Client: Which surface of the target does this nanobody cover? The target is ORF26 from Fowl aviadenovirus A, or possibly one domain of it.

Target sequence: MLPPIGCDRLPEFDVVCPRDWIGFQSKCYYFSESESNWSEAEKFCRQQEAELAVPRSEEEKEFLLRQCGTGTNWLGVTRKSKDGADWVDASYDDYVPWYEIRGGGDCVYLNGDRVTSAYCDTQKLFVCSCQDSYSYWLENK

Starting nanobody: QVQLQESGGGLVQPGGSLRLSCAASGSITNFWKVGWYRQPPGKQREWVATIKNDGSLTYADSVKGRFAISRDNAKNTVYLQMNDLKPEDTAVYYCNAEDPDGESWGQGTQVTVSS

Predicted complex (target, then binder):
Amino acid sequence: MLPPIGCDRLPEFDVVCPRDWIGFQSKCYYFSESESNWSEAEKFCRQQEAELAVPRSEEEKEFLLRQCGTGTNWLGVTRKSKDGADWVDASYDDYVPWYEIRGGGDCVYLNGDRVTSAYCDTQKLFVCSCQDSYSYWLENK
Amino acid sequence: QVQLQESGGGLVQPGGSLRLSCAASGSITNFWKVGWYRQPPGKQREWVATIKNDGSLTYADSVKGRFAISRDNAKNTVYLQMNDLKPEDTAVYYCNAEDPDGESWGQGTQVTVSS
Repeated sequence: MLPPIGCDRLPEFDVVCPRDWIGFQSKCYYFSESESNWSEAEKFCRQQEAELAVPRSEEEKEFLLRQCGTGTNWLGVTRKSKDGADWVDASYDDYVPWYEIRGGGDCVYLNGDRVTSAYCDTQKLFVCSCQDSYSYWLENK
Repeated sequence: QVQLQESGGGLVQPGGSLRLSCAASGSITNFWKVGWYRQPPGKQREWVATIKNDGSLTYADSVKGRFAISRDNAKNTVYLQMNDLKPEDTAVYYCNAEDPDGESWGQGTQVTVSS
């Protein structure tokens, strides 16, 4: 069944990302200008109906690394158990990185050209992500 | 592997001053940033101040105007000048440095502010 085509029957996506968020591959990203610990960063992202960014592809990881430059930015990846080798994503589902995560900390961050872990109470910038509004609409129509 | 060592802690009366030092085993120009953190008795560690490689400085609200962070690249040392000290500033003070290889922590230096 095909709906009639008209301007008022098409979705209007004047803006697919919130103001001051950067679009990439159907997601919107917020790169913070202030530092916080991991828990406060997670809370901030959730208050924006987003989550700390979790790399799902090499392209996304490279995009994030380029955008962050020499800054250090929290990601939505944490160690599953103390002193363990396993990780979870922002929804606390198992996350298996295809890349090396350095360090012995529980909270993961972007660190120059690599991904590193640190104590969760240190101050870092952070990246939130969410689905852009057009992609959200497509998946829920 | 860079090692950090804090010094300069001690017992001081309220209103007094101390200067903490964080000496690095290597060049501090390689760090993105160096920060001071403190752990008050029976509480979680909290951030105090940061100096970044571009020279920018940030402070926790509780110490702003009383503490000053600085660095001396020739001596590979970061300082925390603490003025107008209060009993609530009593803590173990740690320095933290971040570079491309991750983070390094010192062992801590005790600051006690007591009348």

Consultant: It covers a patch of loops and strands, including target Glu35, Thr70, Thr72, Asn111, Arg114 and much of the stretch from Ala118 to Lys124. Numbering runs sequentially along each chain, with no antibody scheme. Every structure and binding outcome here is computed, not measured.

Client: What does Asp99Lys/Asp101Gln do in the binder's CDR3?

Consultant: Asp99 only grazes target Asn111, while Asp101 forms a salt bridge with target Arg114. The mutant underperforms in silico, so the starting design remains the incumbent. Lys99 finds no steady partner, and Gln101 merely brushes the surface. Losing the salt bridge is a plausible cause, though the mutations are not separated.

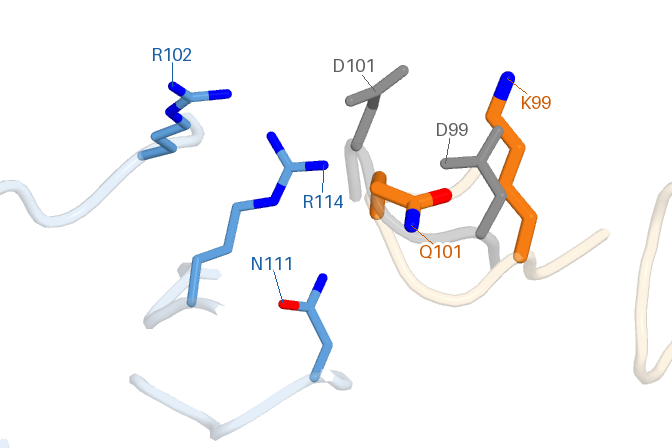
Asp99Lys/Asp101Gln, with old side chains gray, new ones orange, and target Arg102, Asn111 and Arg114 blue. These views use one predicted model apiece and draw its polar contacts as dashes; the text goes by what most predictions agree on, which may be fewer bonds.

Client: And Asp101Glu/Glu103Trp?

Consultant: Asp101 pairs with target Arg114, and Glu103 rests on target Ala118 and hydrogen-bonds to the Tyr119 backbone. This pair is predicted to weaken binding greatly. No reliable pose emerges, so contacts cannot explain the loss.

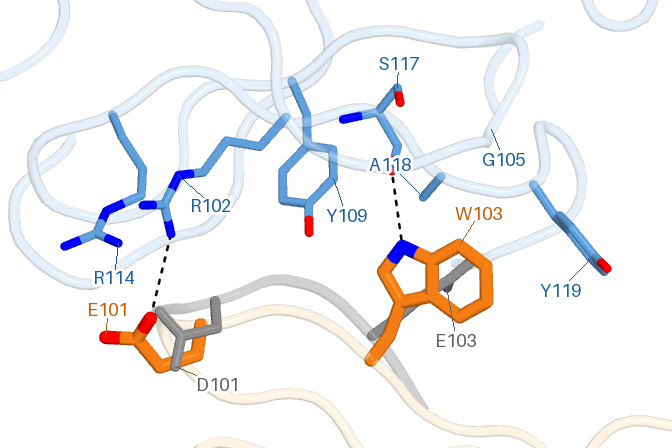
Asp101Glu/Glu103Trp near target Arg114, Ala118 and Tyr119.

Client: What about Lys33Tyr in CDR1?

Consultant: Lys33 makes a salt bridge with target Glu35 and a hydrogen bond to the target's Gln123 backbone. The mutant is predicted to bind far worse. Its placement is uncertain, but a neutral ring cannot supply that charge pairing, which may matter.

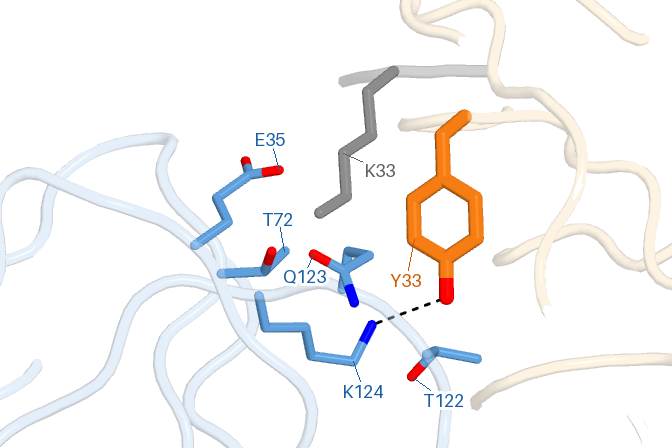
Lys33Tyr with target Glu35, Thr72 and Gln123.

Client: How does Pro100Glu fare?

Consultant: Pro100, in CDR3, hydrogen-bonds through its backbone to target Asn111. The mutant outperforms the starting design in silico and becomes the incumbent. Glu100 keeps that bond, and binder Trp32 gains contact with Asn111. Removing proline's constraint may let the loop settle, or an acid may suit the region around target Arg114.

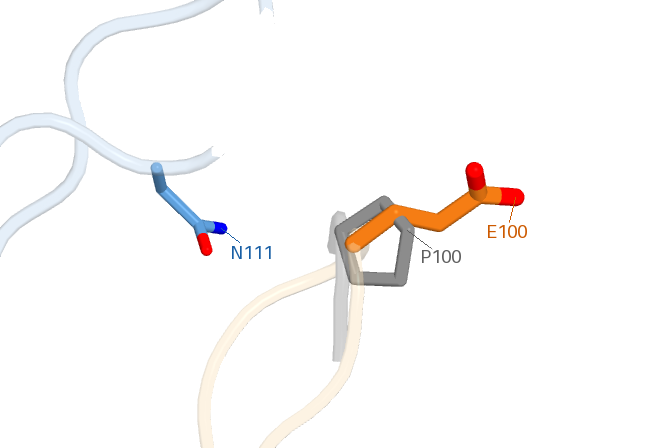
Pro100Glu beside target Asn111.

Client: What happens with Lys33Arg/Lys52Arg?

Consultant: Both lysines, in CDR1 and CDR2, form salt bridges with target Glu35. The swap is expected to hurt badly. Both bridges survive, but Arg33, while bonding to target Thr72, sits near the positive target Lys124, and binder Glu98 loses its own Thr72 bond. Repulsion and crowding may be responsible.

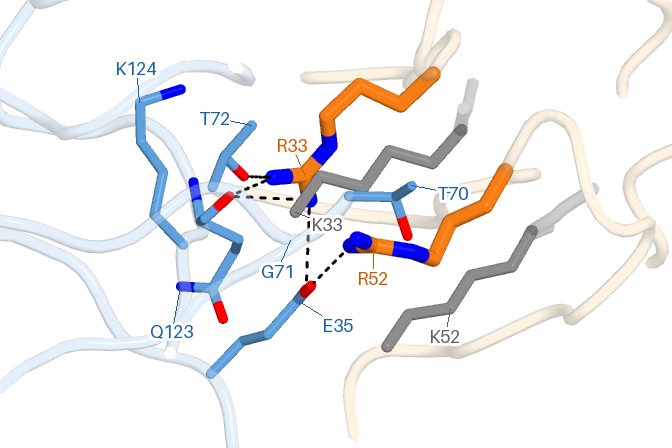
Lys33Arg/Lys52Arg with target Glu35, Thr72, Gln123 and Lys124.

Client: And Glu98Trp in CDR3?

Consultant: Glu98 hydrogen-bonds to target Thr72 and pairs with target Lys124. Tryptophan is predicted to be very harmful. The complex cannot be placed with confidence, but a bulky neutral ring probably fits poorly where an acid meets a lysine.

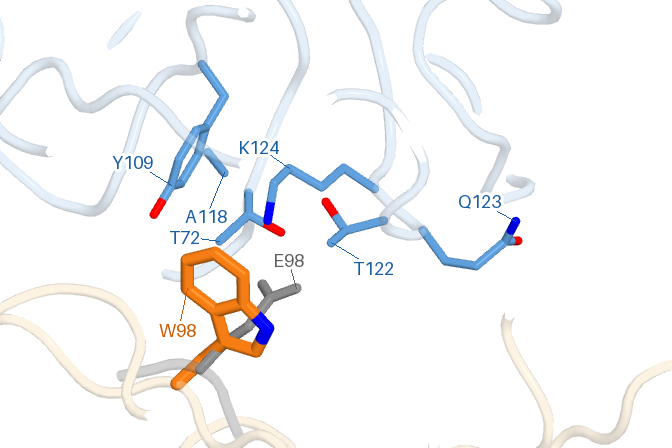
Glu98Trp among target Thr72, Tyr109 and Lys124.

Client: What does Trp32Tyr/Lys33Gln do?

Consultant: Trp32, in CDR1, lies against target Thr70, Thr72, Asn111 and Gly112, while Lys33 holds target Glu35 and Gln123. The mutant underperforms severely in silico. Tyr32 retains only Asn111, and Gln33 makes no salt bridge. Binder Glu100 gains one with target Arg114, but framework Arg45 loses its bridge to target Asp121. The binder seems to shift, perhaps for want of the lysine.

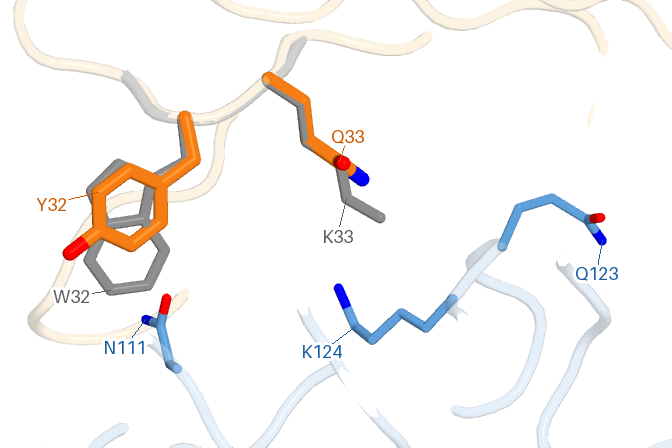
Trp32Tyr/Lys33Gln, with the old binder laid onto the new pose, near target Asn111, Gln123 and Lys124.

Client: What about Glu100Asp/Glu103Asp?

Consultant: Glu100's backbone bonds to target Asn111, and Glu103 reaches target Ala118 and Tyr119. Shortening both is predicted to weaken binding. Asp100 keeps its backbone bond, but Asp103 hardly reaches the target, suggesting that length matters at 103.

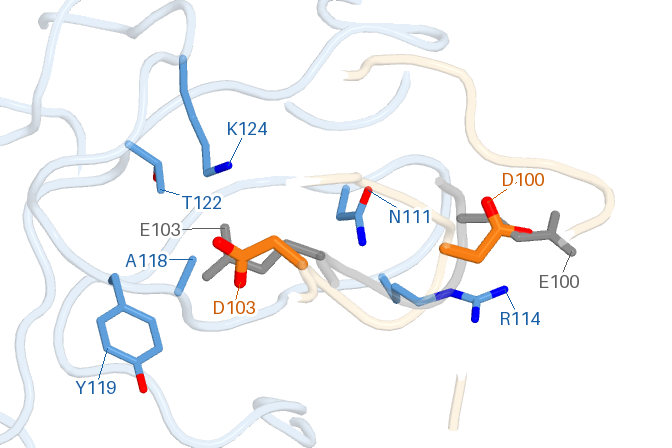
Glu100Asp/Glu103Asp with target Asn111, Ala118 and Tyr119.

Client: And Asp99Glu/Asp101Glu?

Consultant: In the incumbent, Asp99 has a backbone hydrogen bond to target Asn111, and Asp101 pairs with target Arg114. Lengthening both is expected to hurt. Each glutamate makes only glancing contact, and binder Glu100 takes over the Arg114 bridge. Charge alone appears insufficient without the matching geometry.

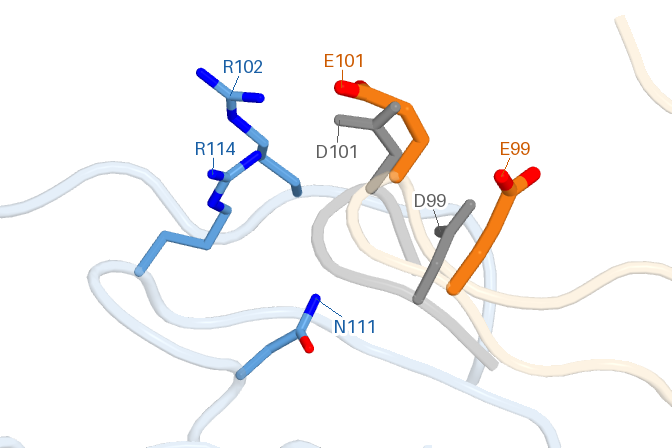
Asp99Glu/Asp101Glu near target Arg102, Asn111 and Arg114.

Client: How does Gly102Phe/Glu103Asp compare?

Consultant: Binder Gly102 skims target Tyr109, Asn111 and Thr116, and Glu103 bonds to the target's Tyr119 backbone. This mutant is predicted to bind worse. Phe102 finds no lasting contact, Asp103 again loses the backbone bond, and binder Glu98 and Asp99 each lose a hydrogen bond. Either the shorter acid or the loss of glycine's flexibility could disturb the loop.

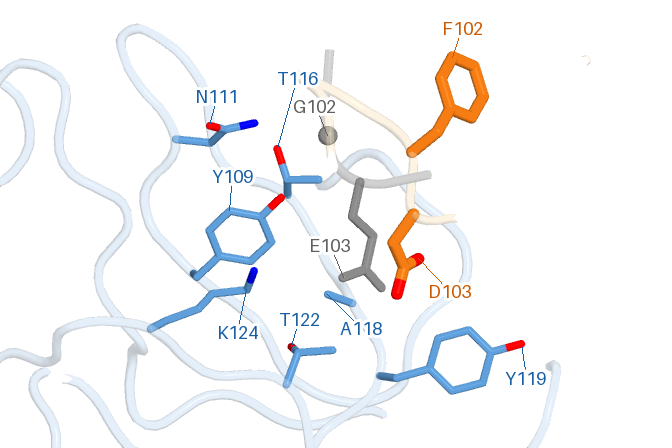
Gly102Phe/Glu103Asp with target Tyr109, Asn111, Ala118 and Tyr119.

Client: What happens with Lys52Phe/Glu98Asp?

Consultant: Lys52 pairs with target Glu35, and Glu98 engages target Thr72 and Lys124. Together the mutations are predicted to strengthen binding, making this the incumbent. Phe52 and binder Lys33 now both press against Glu35, while Asp98 keeps the Lys124 bridge and rests on Thr72. One lysine may be enough for Glu35, though neither mutation can claim the gain alone.

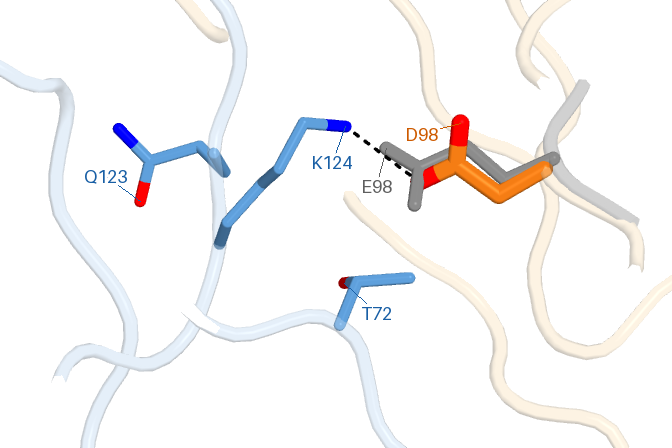
Glu98Asp with target Thr72, Gln123 and Lys124.

Client: And Asn30Gly/Trp32Tyr in CDR1?

Consultant: Asn30 has no stable contact, while Trp32 covers target Thr70, Thr72, Asn111 and Gly112. The pair is predicted to be harmless but no better, so the incumbent stays. Tyr32 covers just the two threonines, which suggests a smaller ring suffices.

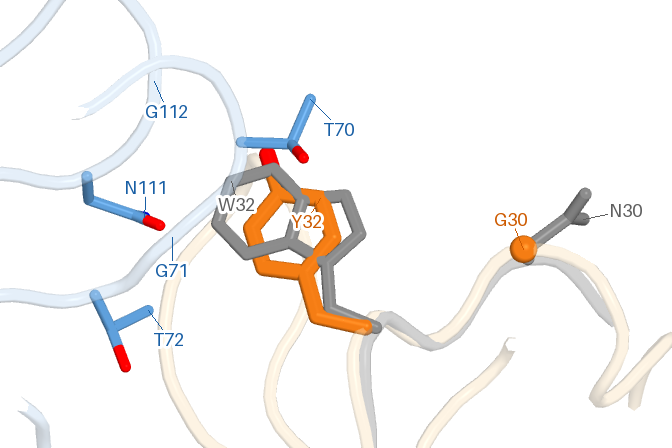
Asn30Gly/Trp32Tyr with target Thr70, Thr72, Asn111 and Gly112.

Client: What about Thr50Glu/Glu100Thr?

Consultant: Thr50, in CDR2, lightly touches target Glu35, and Glu100 has its backbone bond to target Asn111. In silico, the mutant underperforms by a wide margin. Glu50 puts a negative charge beside Glu35, Thr100 loses the backbone bond, and binder Arg45 loses its salt bridge. Repulsion between the acids is a likely contributor.

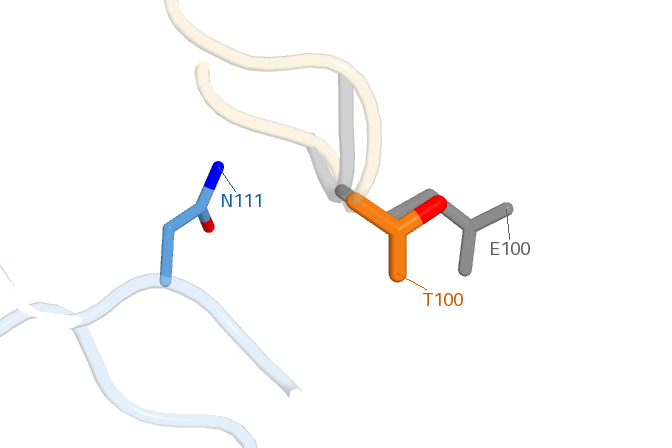
Glu100Thr beside target Asn111.

Client: What does Lys33His/Asp101Tyr do?

Consultant: Lys33 and Asp101 form salt bridges with target Glu35 and Arg114, respectively. Replacing both is predicted to weaken binding sharply. His33 still hydrogen-bonds to target Glu35 and Gln123, but Tyr101 only grazes target Arg102 and Gly103. Hydrogen bonds apparently cannot make up for two lost charge pairs.

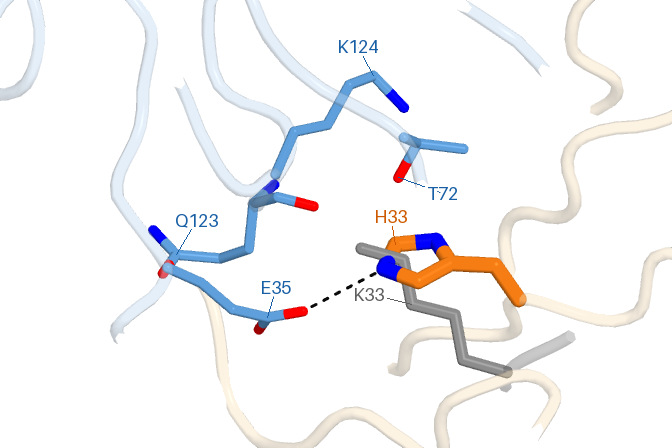
Lys33His with target Glu35, Thr72 and Gln123.

Client: How does Trp32Tyr/Asn96Val fare?

Consultant: Trp32 spans target Thr70, Thr72, Asn111 and Gly112, and Asn96, at the base of CDR3, scarcely meets target Thr122. The mutant is predicted to bind better and becomes the incumbent. Tyr32 sits on Thr70 and Thr72, and Val96 has no steady contact. Binder Glu103 trades its bond to target Tyr119 for a hydrogen bond to Thr122 and a salt bridge with Lys124. Since Trp32Tyr brings no gain alongside Asn30Gly, Val96 may help indirectly by repositioning CDR3, but no mutant isolates it.

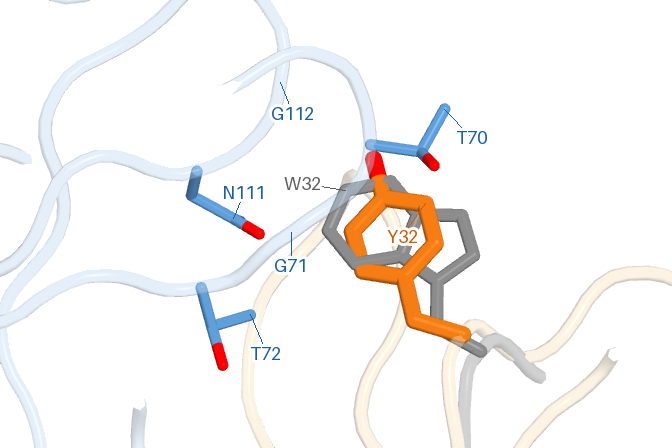
Trp32Tyr near target Thr70, Thr72, Asn111 and Gly112.

Client: And Phe52His?

Consultant: Phe52 leans on target Glu35. Histidine is expected neither to help nor to hurt, and the incumbent keeps phenylalanine. His52 hydrogen-bonds to Glu35, so a polar contact seems about as useful here as a nonpolar one.

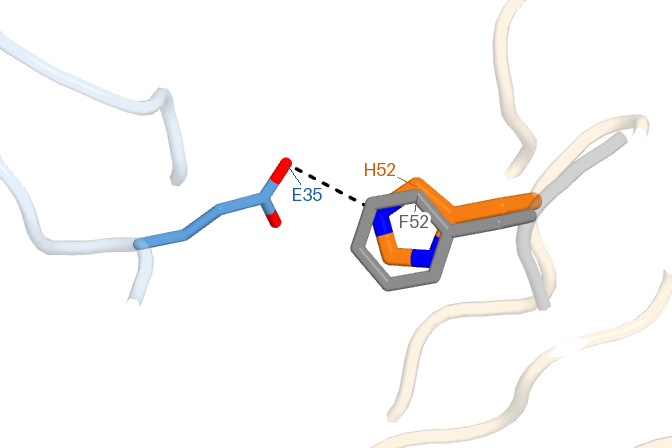
Phe52His beside target Glu35.

Client: What about Lys33Asn?

Consultant: In the incumbent, Lys33 pairs with target Glu35 and hydrogen-bonds to target Thr72 and the Gln123 backbone. Asparagine is predicted to be very harmful. Of these contacts, Asn33 keeps only the Thr72 bond, probably because it lacks both the reach and the charge.

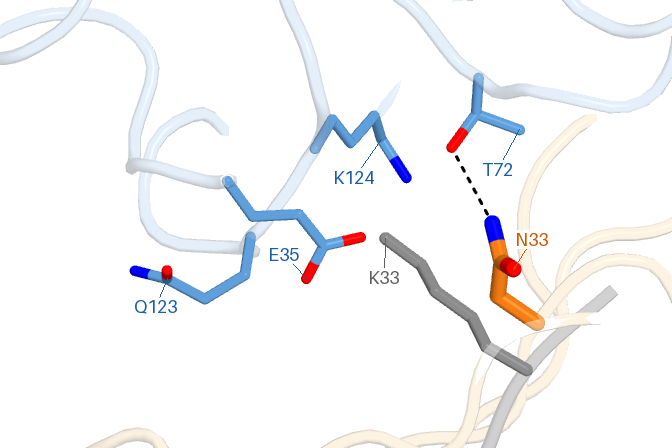
Lys33Asn with target Glu35, Thr72 and Gln123.

Client: Which design comes out best overall?

Consultant: The one carrying Trp32Tyr/Lys52Phe/Asn96Val/Glu98Asp/Pro100Glu. It is predicted to bind far better than the starting nanobody, and its interface is modelled with confidence.

Final sequence: QVQLQESGGGLVQPGGSLRLSCAASGSITNFYKVGWYRQPPGKQREWVATIFNDGSLTYADSVKGRFAISRDNAKNTVYLQMNDLKPEDTAVYYCVADDEDGESWGQGTQVTVSS

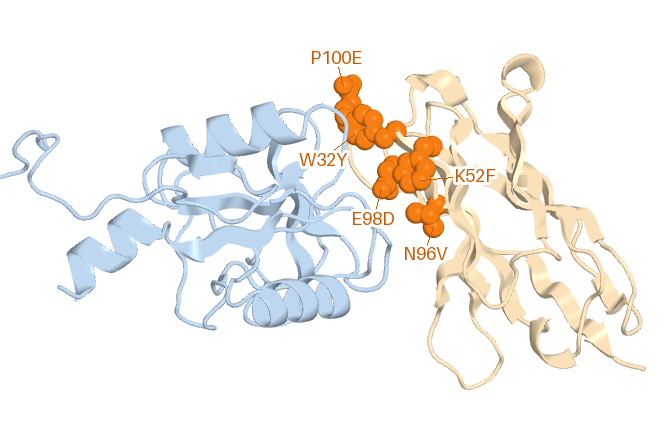
The whole final complex, with the target pale blue, the binder pale orange and the mutated side chains as orange spheres.

Client: So what does this target want from a binder?

Consultant: Above all, the predictions favor lysine at binder position 33, linking target Glu35, Thr72 and Gln123. Every mutant that replaces it, even with arginine, is predicted to bind far worse.

They also favor an acidic CDR3 with particular side-chain lengths: Asp98 for target Lys124, Asp101 for target Arg114, and the longer Glu103 for target Thr122 and Lys124. Binder Asp99 and Glu100 hold target Asn111 through their backbones, with glutamate preferred to proline at 100. Much of this evidence comes from paired mutations, so individual preferences are tentative.

Elsewhere on the binder, tyrosine or tryptophan at 32 covers target Thr70 and Thr72, phenylalanine or histidine at 52 meets target Glu35, and valine at 96 may support the loop. Framework Tyr37, Trp47 and Trp105 lie along target Tyr119, Thr122 and Gln123, and Arg45 pairs with target Asp121, though no mutant tests those four binder positions.

The predictions argue against an acid at binder position 50, bulky rings at 98 or 101 through 103, shortening Glu103, and giving up the Asp101 salt bridge.